Biochemist: How does a small helical protein grip a surface that mixes nonpolar side chains with amides, charges and exposed backbone? Covering the greasy parts risks stripping water from polar groups that then need new partners.

Structural biologist: That is the problem posed by this site on a putative phosphoribosyl transferase from Rhodobacterales. All the structures and binding effects here come from computation rather than measurement.

Biochemist: The target sequence is: MTVRPLMFQDRADAGRRLAAALPPLDAANAVVVALPRGGIPVAAEICATHGVPLDLVLVRKIGAPGQPELAIGAVTDGSVPQVIVNEAIARQFGLSADKVRGMGQTLLPEIERRRQSYLSGRDPLALQGKTVVVVDDGVATGATLQASLTALKARKPGRVIVAIPVGPHDIADRLHSLADQVICLSDLTYFGAVGGAYVSFPQVDDATVRAAFDRFAPPRAG

The starting minibinder, 65 residues long, is: MSKREEAEEKFIRELIRILREARERGGKGNREVIRKLMELYDRFKDQLSDEMKFDFFLVLAEFAN

Each round alters the best design so far, the parent. What does K3→A do in the binder's first helix?

Structural biologist: The modelled interface is essentially unchanged. Neither the starting design nor this variant settles into a reliable pose, so there are no contacts to interpret. The start remains the parent.

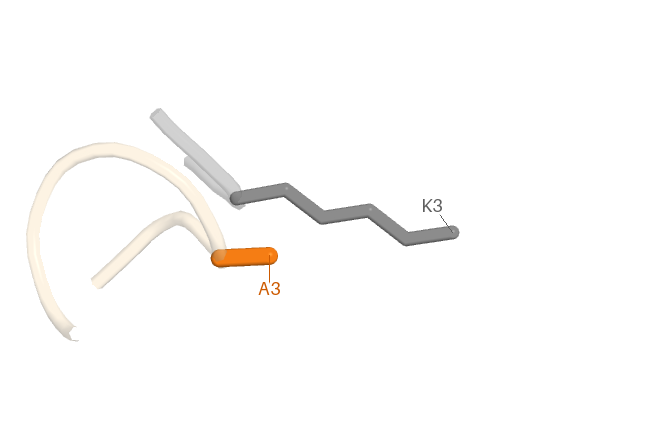
K3→A, with no target residue near enough to draw; close-ups show the old side chain in gray, the new in orange and target residues in blue. Dashes in these pictures mark polar contacts in a single prediction; only those that persist from model to model count as bonds in the text.

Biochemist: And F57→W, in the third helix?

Structural biologist: Again the modelled interface rates about the same. The tryptophan does have a defined placement, against target A143, Q146 and A147, with a hydrogen bond to Q146. Those contacts bring no clear advantage, and it is not kept.

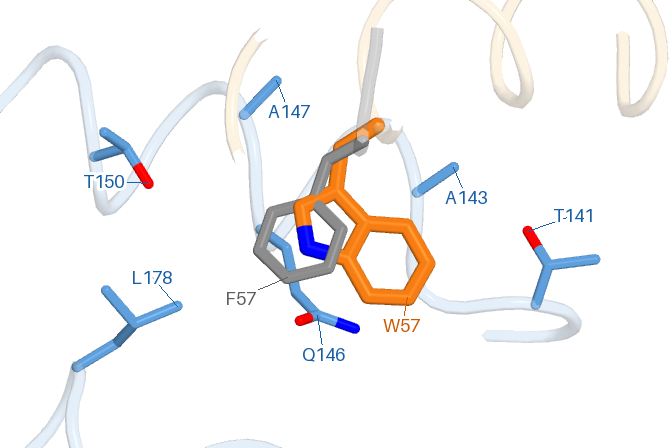
F57→W beside target A143, Q146 and A147.

Biochemist: What about I16→V, in the first helix?

Structural biologist: It makes no real difference. Valine is one carbon smaller, but with the pose uncertain both before and after, we learn little about what this position needs.

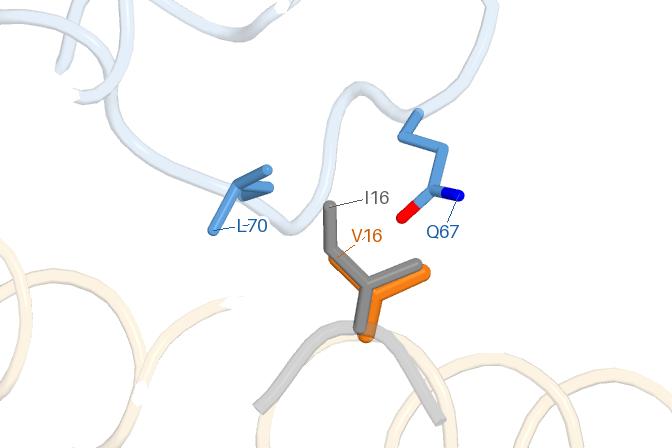
I16→V with target Q67 and L70.

Biochemist: How does L15→V + F57→Y fare?

Structural biologist: The modelled interface deteriorates. One substitution shortens a first-helix side chain, and the other adds a hydroxyl to the ring at 57. No dependable pose shows which matters, and the start stays the parent.

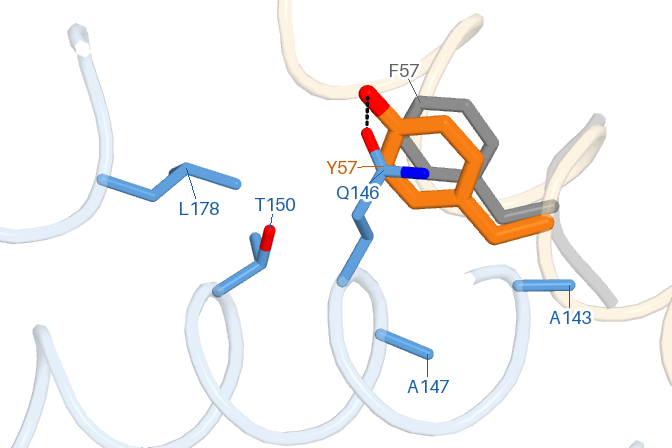
F57→Y with target A143, Q146, A147 and T150.

Biochemist: Next is E9→N + E51→N, in the first and third helices.

Structural biologist: The modelled interface improves, and this becomes the parent. Where there was no reliable pose, binder N51 now hydrogen-bonds to the backbone of V85, on a target strand, while binder N9 grazes target Q92. A neutral amide can both donate and accept hydrogen bonds, which may suit exposed backbone better than a carboxylate does. But two negative charges go at once, so neither substitution can claim the gain alone.

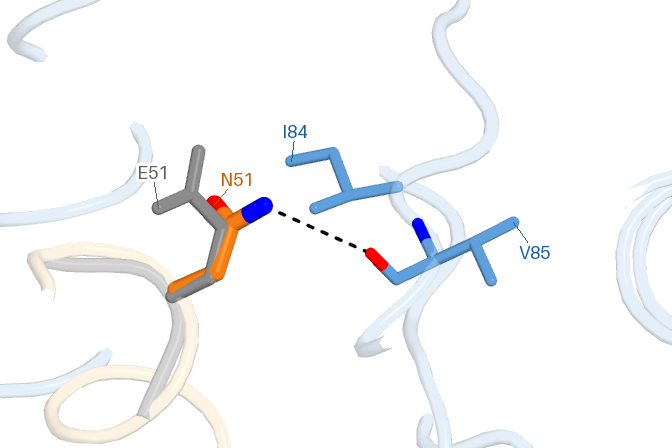
E51→N beside target I84 and V85.

Biochemist: What follows from I12→Y + D42→F?

Structural biologist: The modelled interface deteriorates sharply, and the pose becomes uncertain. In the parent, binder I12 rests against A88, I89 and Q92 on a target helix, while D42, in the binder's second helix, has no consistent target contact. Tyrosine may fit poorly where isoleucine sat, though the new phenylalanine could also contribute. Both are discarded.

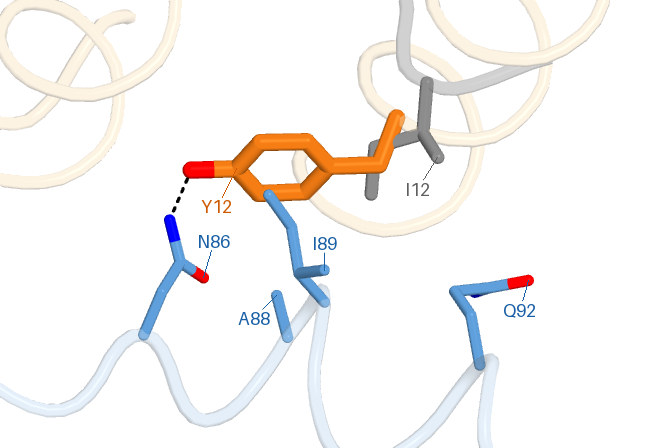
I12→Y with target N86, A88, I89 and Q92.

Biochemist: And F57→L?

Structural biologist: The modelled interface holds about level. Phenylalanine lies against target Q146 and A147, whereas leucine keeps only Q146, and binder F54 loses contact with target V59 and A151. An aromatic ring seems dispensable here, but leucine offers no gain, so F57 stays.

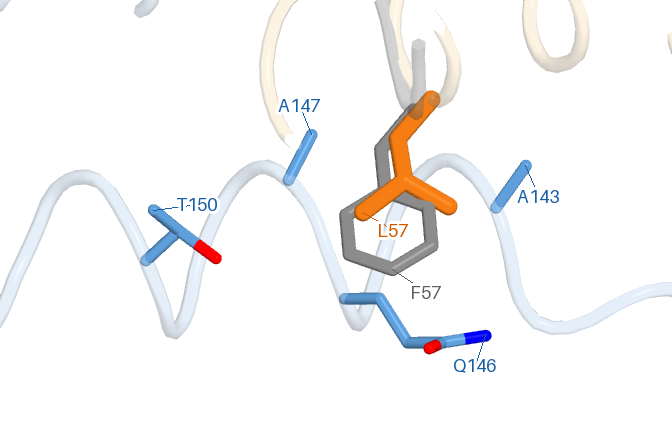
F57→L beside target A143, Q146, A147 and T150.

Biochemist: What happens with N51→D + L58→P, both in the third helix?

Structural biologist: There is a large deterioration in the modelled interface. The parent's N51 bonds to the target's V85 backbone, and its L58 nestles against target K61, A71 and A147; the variant has no trustworthy pose. Aspartate lacks the amide's hydrogen-bond donor, and proline tends to disrupt a helix. Either could be responsible, and neither is kept.

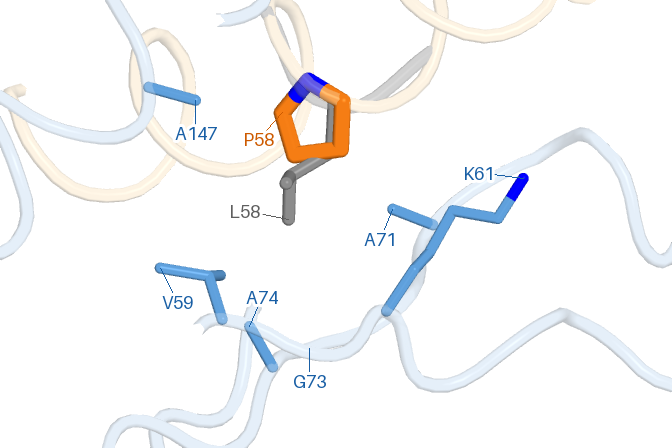
L58→P, laid onto the parent's pose, with target V59, K61, A71 and A147.

Biochemist: What of the charge reversal E8→R, in the first helix?

Structural biologist: The modelled interface deteriorates. The glutamate only brushes target A88, yet with arginine the pose is no longer well defined. So slight a contact does not explain the loss. E8 stays.

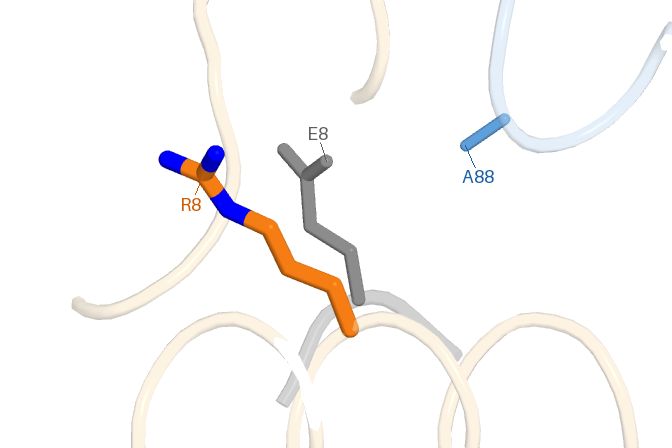
E8→R near target A88.

Biochemist: And F57→S?

Structural biologist: That makes the modelled interface deteriorate severely. The ring that covered target Q146 and A147 gives way to a small polar group, and no reliable pose remains. Since leucine is tolerated here, as tryptophan was in the starting design, the likely requirement is nonpolar bulk rather than one exact shape.

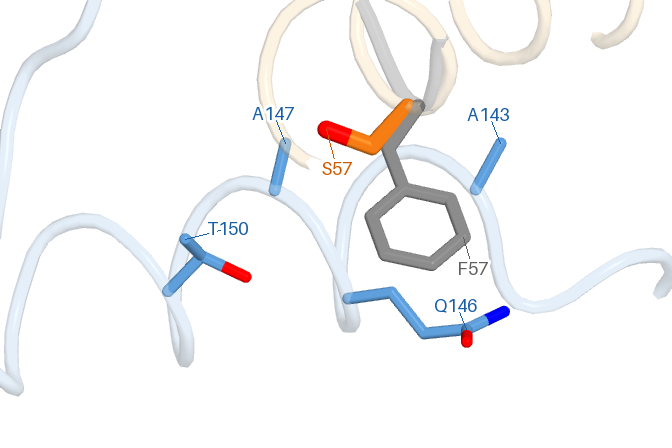
F57→S, laid onto the parent's pose, with target A143, Q146, A147 and T150.

Biochemist: How about N9→L?

Structural biologist: The modelled interface hardly shifts. Leucine skims target Q92 just as asparagine does, which suggests that the amide at 9 has no special role. It does not tell us whether removing the original glutamate mattered. N9 is retained.

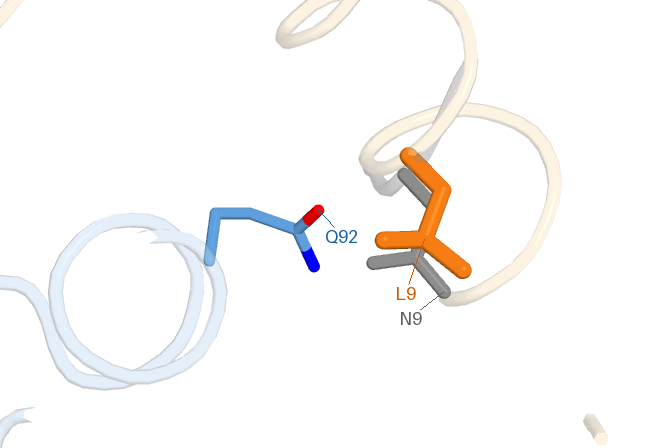
N9→L near target Q92.

Biochemist: And L19→F, further along that helix?

Structural biologist: No appreciable change in the modelled interface. Both side chains lie against E69 and L70 in a target loop. Elsewhere, binder V59 gains contact with target A71, while binder M52, F54 and L58 lose contact with target N86, V59 and A71, respectively. The larger ring seems to rearrange the packing without bettering it, so L19 stays.

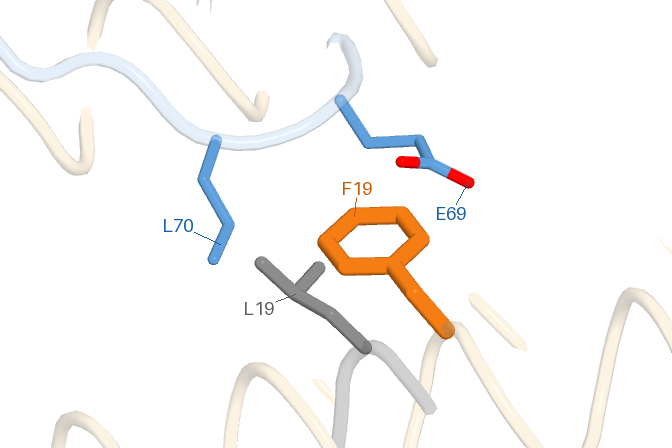
L19→F beside target E69 and L70.

Biochemist: What does V59→T do in the binder's third helix?

Structural biologist: The modelled interface improves greatly, giving a new parent. Threonine keeps valine's contact with target L70 and adds a hydrogen bond to the backbone of target A71. The two side chains have nearly the same shape, so the hydroxyl probably satisfies a backbone group while the remaining methyl preserves the packing. Binder E62 and F63 also come against target E69, and the backbone of binder I16 bonds to target Q67, although binder L58 loses touch with target K61.

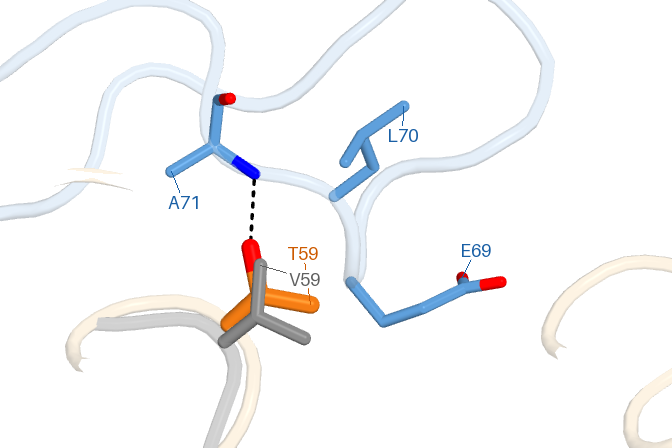
V59→T with target E69, L70 and A71.

Biochemist: Then I12→R?

Structural biologist: The modelled interface deteriorates by a wide margin. Arginine still lies against target A88 and I89, and it hydrogen-bonds to Q92, where isoleucine simply packed. Binder L58 regains target K61, but the bonds from binder I16 to target Q67 and from binder N51 to target V85 disappear. A long, charged side chain on this largely nonpolar patch may unsettle the whole fit, at a cost that its new hydrogen bond cannot repay. I12 stays.

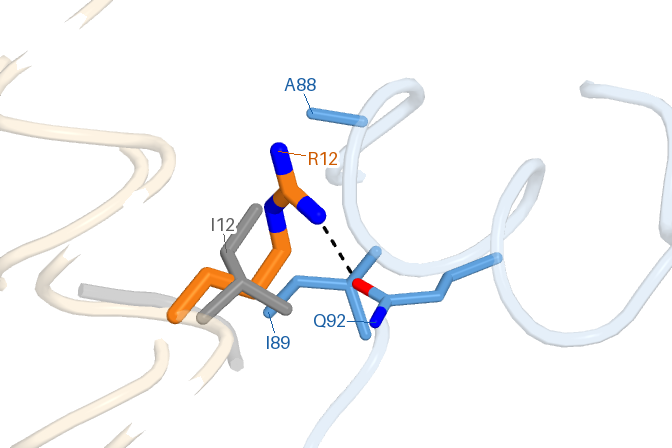
I12→R with target A88, I89 and Q92.

Biochemist: What about R23→K, in the first helix?

Structural biologist: The modelled interface is much as before. Arginine forms a hydrogen bond to the backbone of target G66 and a salt bridge with target E69; lysine keeps only the hydrogen bond. The salt bridge apparently adds little, perhaps because water competes for those charges. The parent keeps R23.

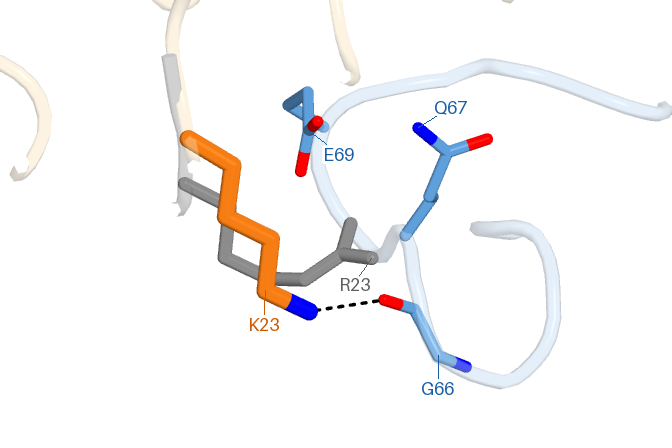
R23→K beside target G66, Q67 and E69.

Biochemist: And D55→M, in the third helix?

Structural biologist: It brings a large improvement in the modelled interface and is carried forward. Aspartate touches target A71 and N86, hydrogen-bonding to the latter. Methionine gives up that bond but keeps both contacts and extends to target I72, G73 and I89. Binder N51 now packs against N86 and supplies it with a hydrogen bond, and binder L58 returns to target K61, while the I16 bond to target Q67 is lost. A flexible, nonpolar chain probably fills this space better and avoids the cost of burying a charge.

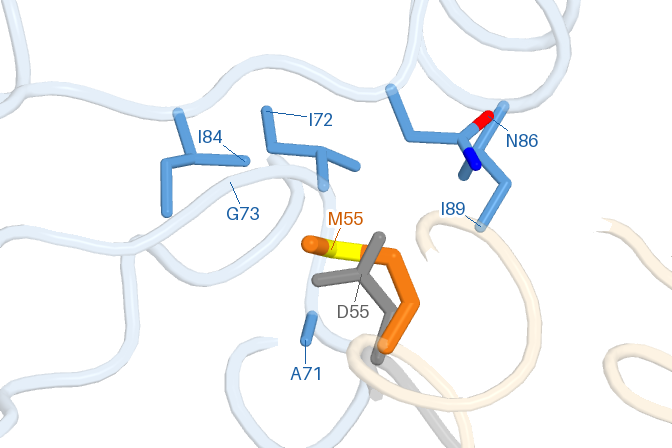
D55→M with target A71, I72, G73, N86 and I89.

Biochemist: Which design comes out best overall?

Structural biologist: The one carrying E9→N + E51→N + V59→T + D55→M. Its modelled interface is greatly improved over the start, and its pose is predicted with confidence.

Its sequence is: MSKREEAENKFIRELIRILREARERGGKGNREVIRKLMELYDRFKDQLSDNMKFMFFLTLAEFAN

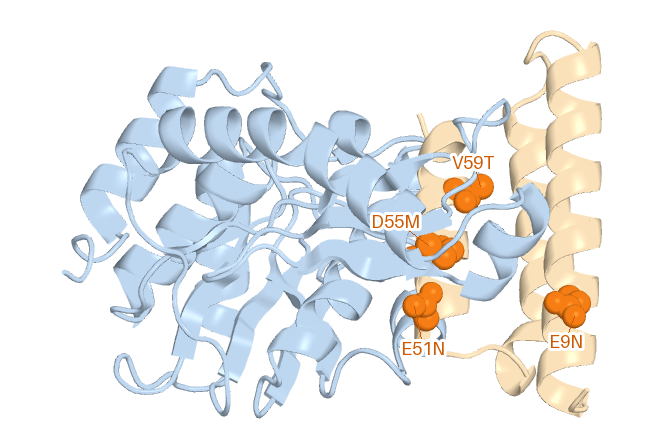
The final complex, with the target pale blue, the binder pale orange and side chains that differ from the start as orange spheres.

Biochemist: So what does this target want from a binder?

Structural biologist: The predictions favor a nonpolar face with a few well-placed, neutral hydrogen-bonding groups. On the binder's third helix, F54, M55 and L58 spread across the target's strands and neighbouring surface, though F54 is never varied and L58 never alone. Position 55 favors methionine over aspartate, and 57 needs nonpolar bulk beside target Q146 and A147. Threonine at 59 reaches the target's A71 backbone, and asparagine at 51 engages target V85 and N86, with its own benefit less certain.

On the first helix, the models favor isoleucine at 12 against target A88, I89 and Q92, while binder L15, I16 and L19 cover target L70. Positions 9, 19 and 23 tolerate the alternatives tried on a well-placed parent. The predictions argue against arginine at 8 or 12 and serine at 57, and, less conclusively, against tyrosine at 12 or proline within the third helix. They favor an added hydrogen bond when it comes with the surrounding fit preserved.